Q: The target is the archaeal large ribosomal subunit protein eL18.

Target sequence: MAPKRIDRKSNAHLQSLVGSLKQAARENEAPVWKAVAGRLESPAQTWPSINISRLERHAEAKATVVVPGKLLGAGAISKPLTVGAFSFSAAAREKVEAAGGSCLSLPEMLEAHPKGAGVRLMG

Starting nanobody, numbered sequentially along the chain: QVQLQESGGGLVQAGGSLRLSCAASGHTGSIYYMGWFRQAPGKEREFVGAINLFISKASYADSVKDRFTISRDNAKNTVYLEMNNLKPEDTAVYYCAATLGYVRNPKDPSNYDYWGQGTQVTVSS

This is the structural model for those sequences.
Amino acid sequence: MAPKRIDRKSNAHLQSLVGSLKQAARENEAPVWKAVAGRLESPAQTWPSINISRLERHAEAKATVVVPGKLLGAGAISKPLTVGAFSFSAAAREKVEAAGGSCLSLPEMLEAHPKGAGVRLMG
Amino acid sequence: QVQLQESGGGLVQAGGSLRLSCAASGHTGSIYYMGWFRQAPGKEREFVGAINLFISKASYADSVKDRFTISRDNAKNTVYLEMNNLKPEDTAVYYCAATLGYVRNPKDPSNYDYWGQGTQVTVSS
């Protein structure tokens, strides 16, 4: 891999998201949002990439799960889950929704669960 | 720092419509909520609505939620308040406001870091 040039302007949106997650963690006493923010501070190449097969194996039906990285579409899922992630492949989104679940961005997940109660971190 | 400029206020007959604009400039990338507030003479500033800019989701005060809509134009860093079926009770100075980062309660004006100068809306009967 060739080193990428550091461009502070191209990182501004991510830095704002990280700052808001940390602020929400403090204001809501919600450690899960601090943990998500911490993972997003590392280089994006190190963020978890989780396939939906891992959700099927480890999450119970109707669980709420947050991935501080990417959700990919390999495998099958038969359970309705609420999944938050930084990004979703088109296949991952389609499969989660077809099983009766929801795909939320990290800000959407924060708005729905500001205190982080019942939110499981995977990855 | 962020600068906010409202426009679009004026005089309108009851039952009419008006669209307010709020243009944001400066370091706008950290704005989490943009809110609309209003203040009638002799009254405290009242929440009208706010939009979460990360998810483009708006919320409204109960008194306006079926008549007012907040929308945005990302290309122009502009948020709109579309007001329909206006009533004399809607007469006020309307203020645009912005939060730097996440806040727990976007209905609370004390949580907003930047404010515009306001635009007058007058609804005649």
């Amino acid at each position: 891999m060739a080193p990428k040039r550091i461009d502070r302007k191209s990182n501004a949106h991510l830095q704002s998201l990280v700052g808001s997650l940390k602020q929400a963690a403090r204001e809501n006493e919600a450690p899960v949002w601090k943990a998500v923010a911490g993972r997003l501070e590392s280089p994006a190449q190190t963020w978890p990439s989780i396939n939906i097969s891992r959700l099927e194996r480890h999450a119970e039906a109707k669980a709420t799960v947050v991935v501080p990285g990417k959700l990919l579409g390999a495998g099958a899922i038969s359970k309705p889950l609420t999944v938050g992630a930084f990004s979703f492949s088109a296949a991952a989104r389609e499969k989660v929704e077809a099983a009766g679940g929801s795909c939320l961005s990290l800000p959407e997940m924060l708005e729905a669960h500001p205190k982080g109660a019942g939110v499981r971190l995977m990855g | 720092q962020v600068q906010l400029q409202e426009s679009g206020g004026g005089l309108v007959q009851a039952g009419g419509s008006l669209r307010l604009s709020c243009a944001a400039s400066g370091h706008t990338g950290s704005i989490y909520y943009m809110g609309w507030f209003r203040q009638a003479p002799g009254k405290e500033r009242e929440f009208v609505g706010a939009i979460n800019l990360f998810i483009s989701k708006a919320s409204y005060a109960d008194s306006v939620k079926d008549r007012f809509t907040i929308s945005r134009d990302n290309a122009k860093n502009t948020v709109y308040l579309e007001m329909n079926n206006l009533k004399p009770e809607d007469t006020a100075v309307y203020y645009c406001a912005a939060t730097l980062g996440y806040v727990r309660n976007p209905k609370d004006p004390s949580n907003y870091d930047y404010w515009g100068q306001g635009t007058q809306v007058t609804v005649s009967s």

A: All structures and binding outcomes discussed here are computed, not measured.

Q: Suppose Y102W is introduced into the binder's CDR3. What happens to its binding?

A: It probably weakens a great deal. The tyrosine rests against target S20, A24 and L110 and hydrogen bonds to N28, while its backbone bonds to S20 and Q23. The tryptophan variant has no reliable predicted placement, so the cause is unclear. The starting design remains the parent, the best design so far, on which each round builds.

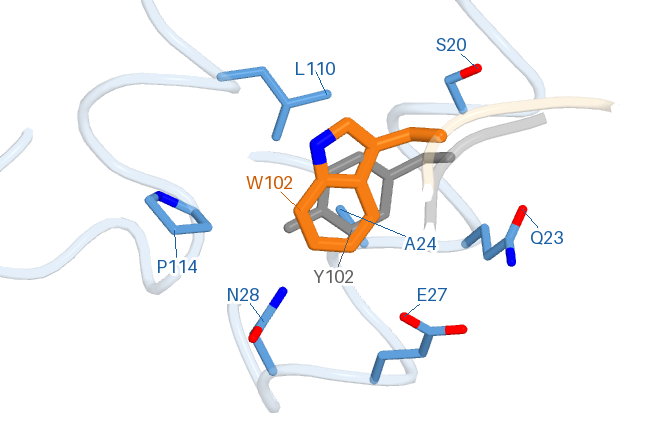
Y102W near target S20, Q23, A24, N28 and L110, with the old side chain gray, the new one orange and target residues blue. Only one of the repeated predictions is pictured each time, with dashes for its possible hydrogen bonds; only those that persist from model to model count as bonds in the text.

Q: Does T99R, in CDR3, make this nanobody a weaker binder?

A: No, it is predicted to be a much stronger one. Threonine has no steady target contact, and arginine only grazes target Q23. Binder Y102 gains packing against Q23, but G29 and N52 lose their hydrogen bonds to target S16 and E111, and binder F54 loses its packing against S16. These shifts do not explain so large a gain. T99R is carried forward.

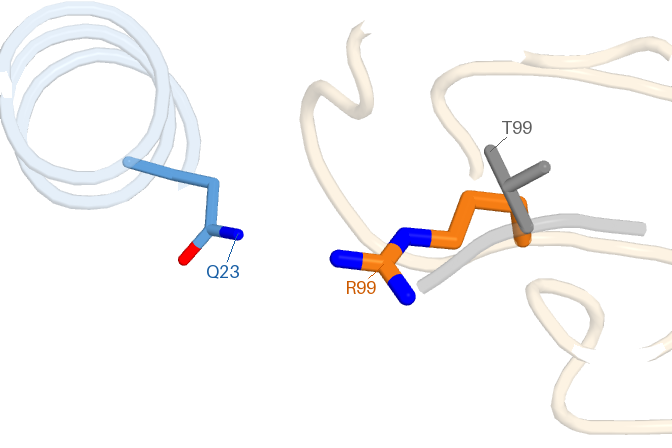
T99R beside target Q23.

Q: What is the expected binding outcome of F54I+Y102V?

A: Probably greatly diminished binding. In the parent, F54 in CDR2 lies against target H13 and P107, while binder Y102 covers target S20, Q23, A24 and L110. With smaller, branched side chains at both positions, no convincing complex emerges. Lost aromatic surface is a plausible cause, though neither replacement can be blamed individually.

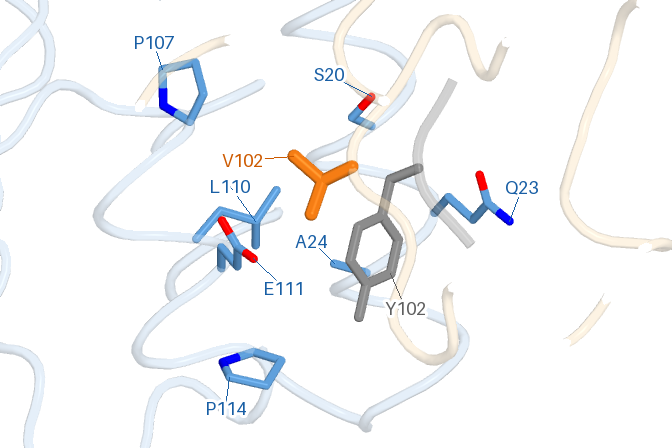
Y102V with target residues including S20, Q23, A24 and L110.

Q: Would Y32L, in CDR1, be a step backward?

A: Yes, predicted binding worsens sharply. The tyrosine leans on target S20, and the leucine variant cannot be placed with confidence. Leucine is hydrophobic too, which suggests that this position needs something more specific, perhaps tyrosine's broad ring or its hydroxyl.

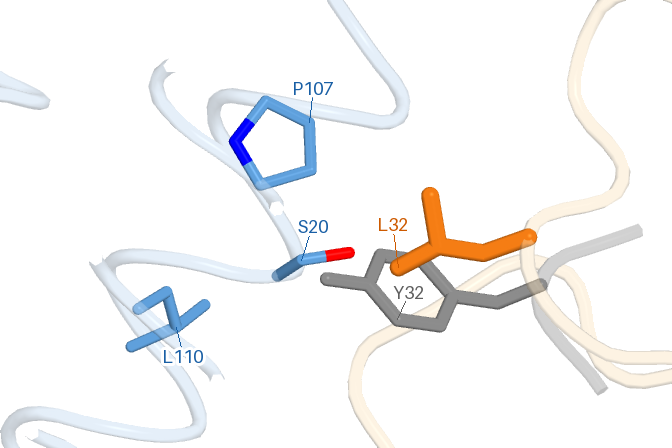
Y32L with target S20, P107 and L110.

Q: Does N52H+F54Y, in CDR2, strengthen or weaken the complex?

A: It weakens the modelled complex severely. Binder N52 just brushes target E111, and F54 sits against target H13 and P107. The variant has no dependable binding arrangement. Both replacements add bulk, and tyrosine brings a polar hydroxyl to a packing contact, so crowding or polarity at either site could be responsible.

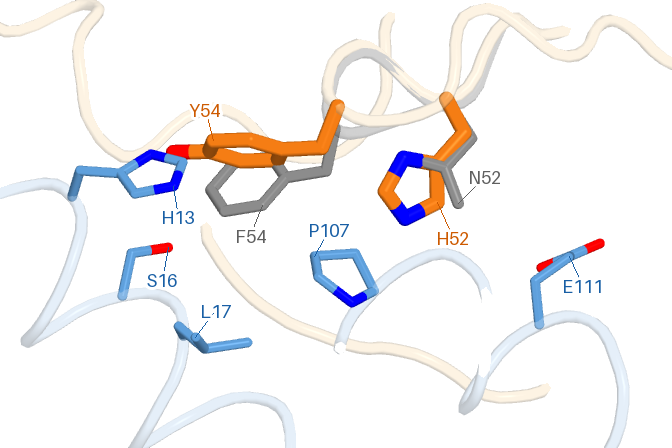
N52H+F54Y laid onto the parent's pose, with target H13, S16, L17, P107 and E111.

Q: Suppose the binder receives S30T+R104G. What happens then?

A: Binding probably falls steeply. S30 in CDR1 only skims target A12 and S16, whereas R104 in CDR3 holds target E27 through packing and hydrogen bonds. The variant's position on the target is uncertain. Glycine removes a side chain and may loosen the loop, but its effect is not separated from that of S30T.

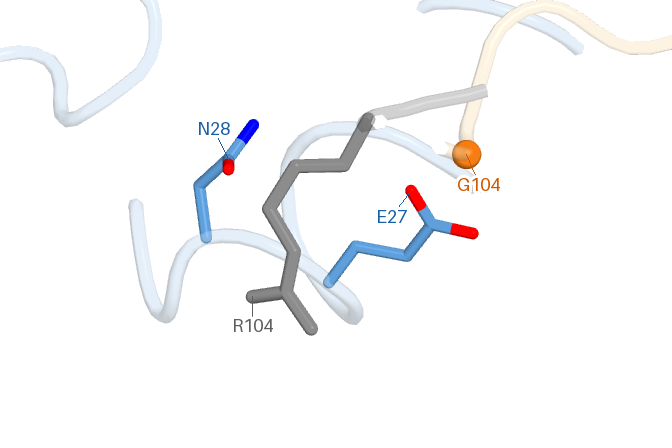
R104G laid onto the parent's pose, with target E27 and N28.

Q: Does K57H, in CDR2, make the binder weaker?

A: Yes, far weaker in the prediction. Lysine makes only glancing contact with target E111, yet the histidine variant finds no reliable fit. A long, positive side chain near that glutamate may help electrostatically, although so faint a contact hardly accounts for the size of the loss.

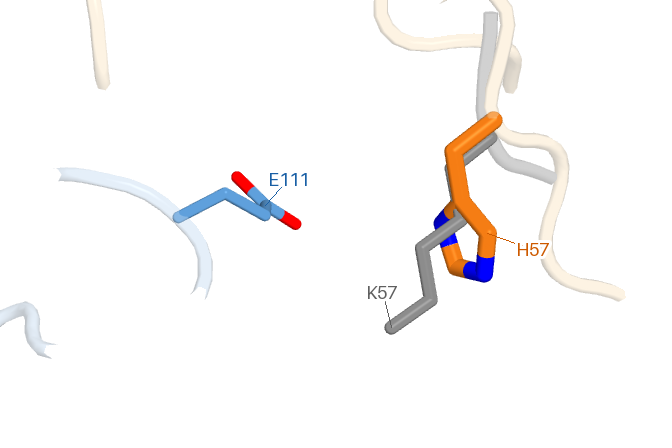
K57H beside target E111.

Q: What outcome is expected from Y33E+R104L?

A: Probably much poorer binding. Y33 in CDR1 lightly touches target E111, and binder R104 bonds to target E27. No trustworthy structure results for the variant. Glutamate could repel E111, and leucine's side chain cannot hydrogen bond, so either replacement or both may contribute.

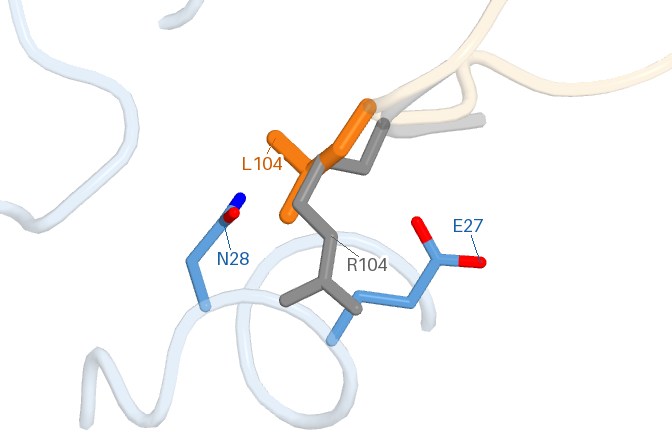
R104L laid onto the parent's pose, with target E27 and N28.

Q: Would Y33R be a step backward for this binder?

A: Yes, computed binding worsens. Arginine turns the light touch on target E111 into a salt bridge. Binder N52 and R104 also gain hydrogen bonds to target E111 and N28, and binder Y102 gains packing against target E27. These contacts look favorable and leave the decline unexplained, a reminder that extra contacts need not make a better design.

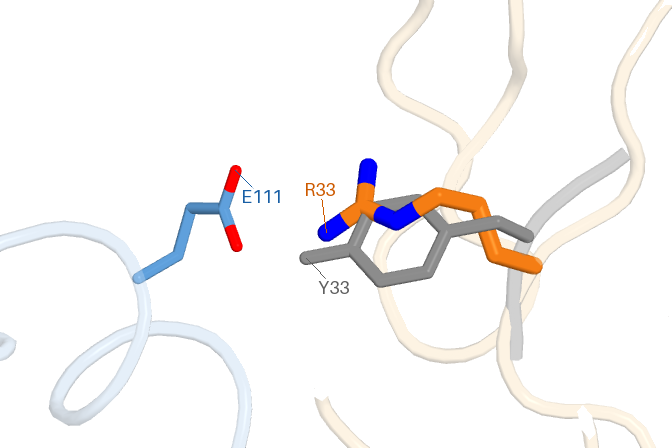
Y33R beside target E111.

Q: Does Y32H strengthen or weaken the complex?

A: It is predicted to weaken it greatly. Tyrosine's packing against target S20 gives way to a hydrogen bond from histidine. Binder N52, F54 and Y102 pick up contacts with target E111, S16 and Q23, respectively, without rescuing it. The larger ring's packing seems to be worth more here than a polar bond. The parent still carries only T99R.

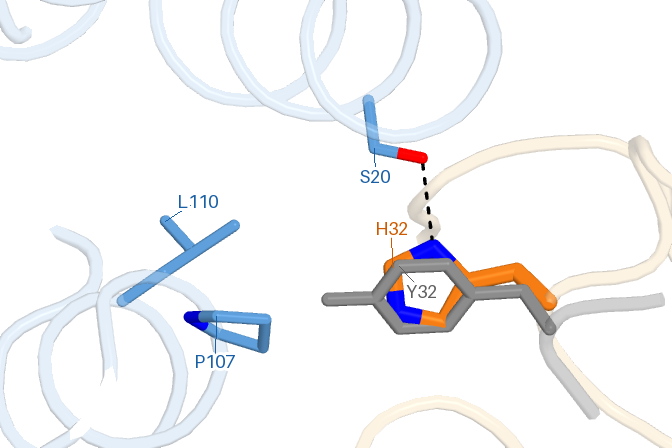
Y32H with target S20, P107 and L110.

Q: Suppose G101V+Y102W is introduced into CDR3. What happens to binding?

A: It likely improves. Glycine scarcely reaches target S20, whereas valine nestles against G19 and S20, small residues that leave room on the helix surface. Tryptophan loses tyrosine's hydrogen bond to target N28 but keeps its other contacts and extends the packing to E27. Binder R104 now bonds to N28, while binder S30 and F54 gain packing against target A12 and S16.

Y102W alone fares badly in the starting design, so its effect appears to depend on context, perhaps on V101, R99 or both. The credit belongs to the pair, and both replacements join T99R in the parent.

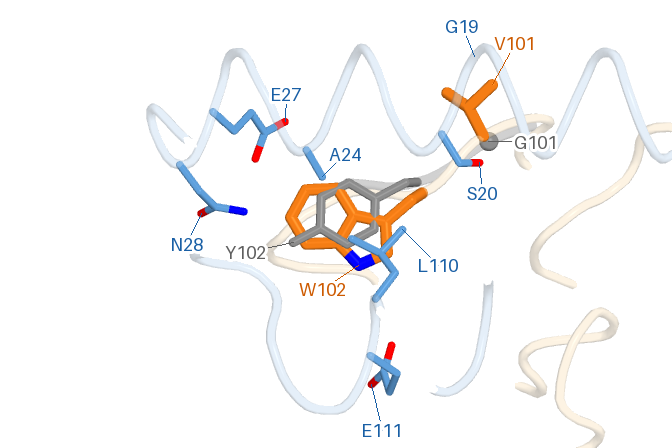
G101V+Y102W with target residues including G19, S20, A24, E27 and L110.

Q: Does G29M, in CDR1, make this a weaker binder?

A: No, predicted binding is essentially unchanged. Methionine, like glycine, only grazes target A12 and H13, and binder H27 loses its packing against A12. The long side chain apparently finds nothing to settle into, and it is not kept.

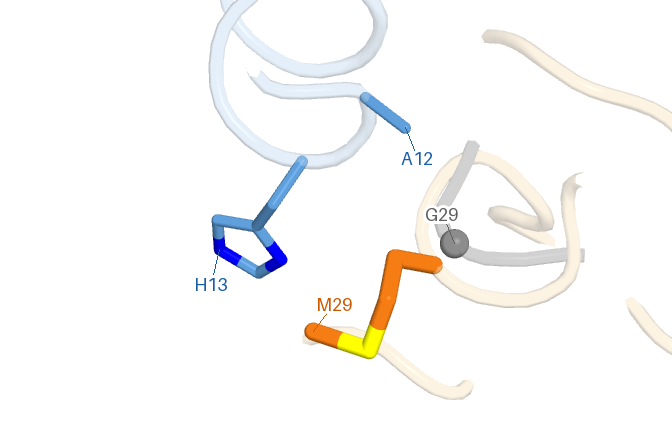
G29M with target A12 and H13.

Q: What is the expected outcome of Y32S?

A: Probably a large loss of binding. Serine hydrogen bonds to target S16 but gives up tyrosine's packing against S20. Binder H27 also loses its packing against target A12, and R104 loses a backbone hydrogen bond to target E27. Again, a new hydrogen bond seems a poor substitute for this ring.

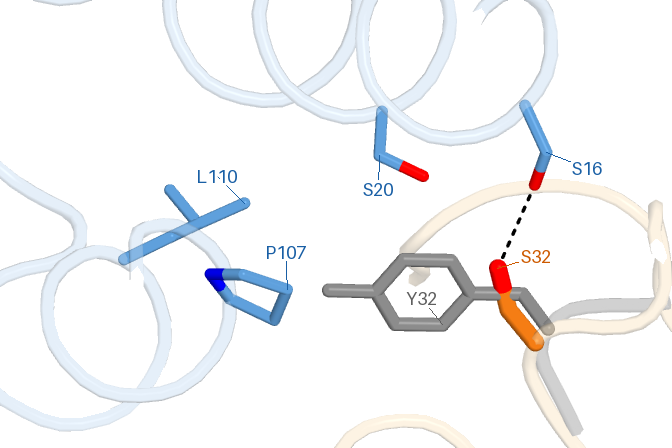
Y32S with target S16, S20, P107 and L110.

Q: Would G29A be a step backward?

A: No, the prediction is more like standing still. Alanine keeps glycine's faint contacts with target A12 and H13 and adds an equally faint one with K9. With methionine also neutral, this looks like a tolerant position at the edge of the interface. The parent keeps glycine.

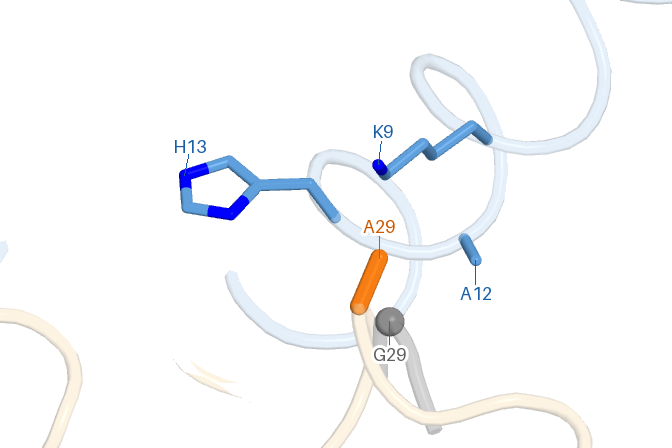
G29A with target K9, A12 and H13.

Q: Does R104N strengthen or weaken the complex?

A: It does neither appreciably, as modelled. Asparagine loses arginine's packing against target E27 and its bond to that residue's backbone. It retains the bond from its own backbone to E27 and the hydrogen bond to target N28, while binder W102 gains packing against target P114. A shorter polar side chain seems sufficient, without positive charge. The parent keeps arginine.

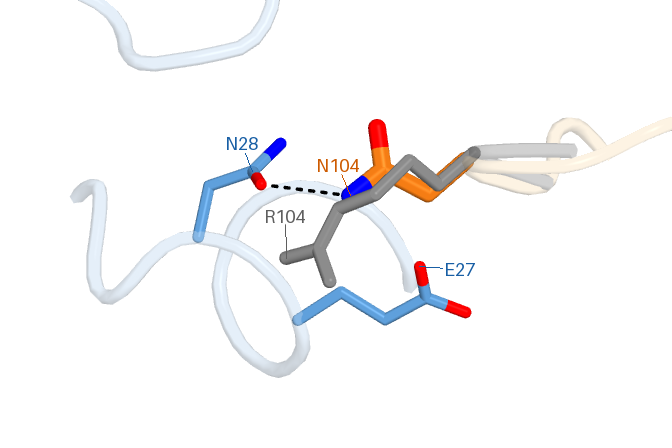
R104N with target E27 and N28.

Q: Suppose F54S is introduced. What happens to binding?

A: It probably weakens. Phenylalanine spans target H13, S16, L17 and P107, bridging two helical stretches, while serine retains only P107. A small polar side chain presumably cannot cover this partly hydrophobic patch.

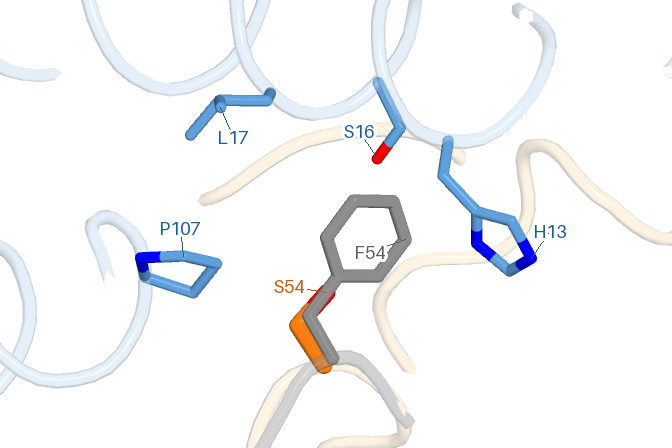
F54S with target H13, S16, L17 and P107.

Q: Does W102N make the nanobody a weaker binder?

A: Yes, it is expected to be much weaker. Tryptophan spreads over target S20, Q23, A24, E27 and L110, and with asparagine no credible bound arrangement appears. The likely reason is that a small amide cannot supply such a broad packing surface.

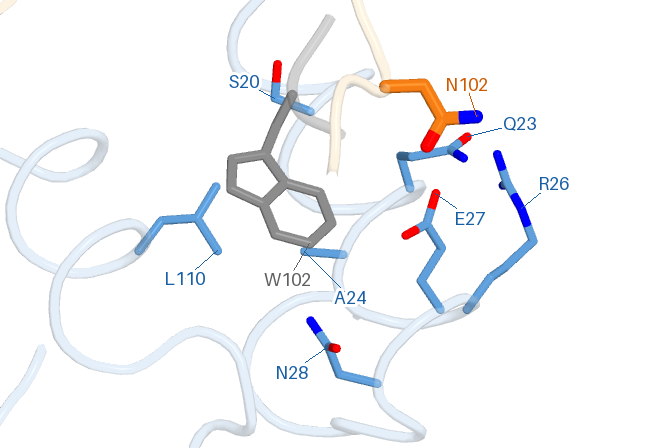
W102N laid onto the parent's pose, with target residues including S20, Q23, A24, E27 and L110.

Q: What is the expected binding outcome of F54M+V101T?

A: Probably diminished binding. Methionine keeps the packing against target H13 and P107 but loses S16 and L17. Threonine, shaped much like valine, still lies against target G19 and S20, while binder H27 loses its packing against target A12. The contacts point toward the missing ring, but threonine's polarity may also matter. The parent stays as it is.

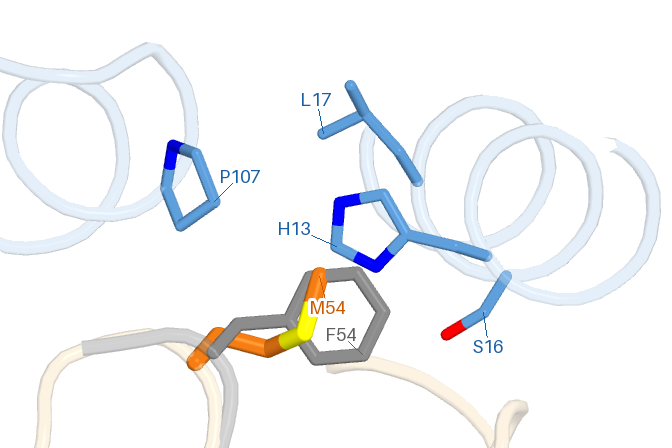
F54M with target H13, S16, L17 and P107.

Q: Which design comes out best overall?

A: The one carrying T99R+G101V+Y102W. It is predicted to bind far better than the starting design, and its interface is modelled with confidence.

Its sequence is: QVQLQESGGGLVQAGGSLRLSCAASGHTGSIYYMGWFRQAPGKEREFVGAINLFISKASYADSVKDRFTISRDNAKNTVYLEMNNLKPEDTAVYYCAARLVWVRNPKDPSNYDYWGQGTQVTVSS

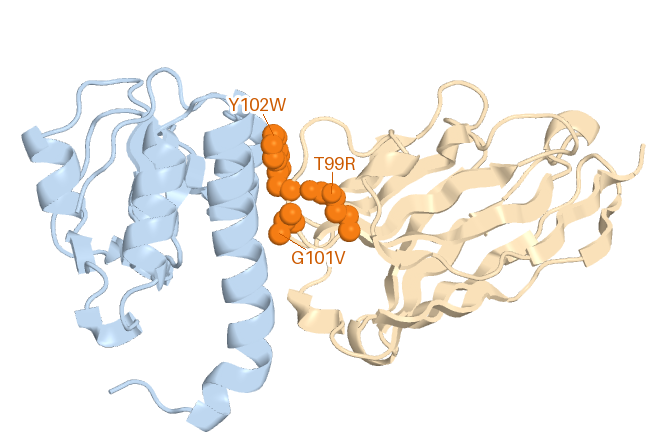
The whole final complex, with the target pale blue, the binder pale orange and the side chains that differ from the start as orange spheres.

Q: What does this target want from a binder?

A: The predictions favor broad packing across two helical stretches of the target, A12 to N28 and P107 to E111. Three binder aromatics appear central: Y32 against target S20, F54 across H13, S16, L17 and P107, and W102 across S20, Q23, A24, E27 and L110. That tryptophan is favored in the company of binder V101, which covers target G19 and S20, and R99, whose large benefit has no clear structural explanation.

Around this core, binder I55 rests against target P107, E108 and E111, binder H27 and S30 meet target A12, and the backbones of binder S30 and L100 bond to target S16. Binder position 104 suits arginine or asparagine, either of which hydrogen bonds to target E27 and N28. Position 29 accepts glycine, alanine or methionine.

The predictions argue against shrinking the three aromatics, even in exchange for a hydrogen bond, and against introducing Y102W alone. They also favor leaving binder Y33 and K57 in place, however slight their contacts look.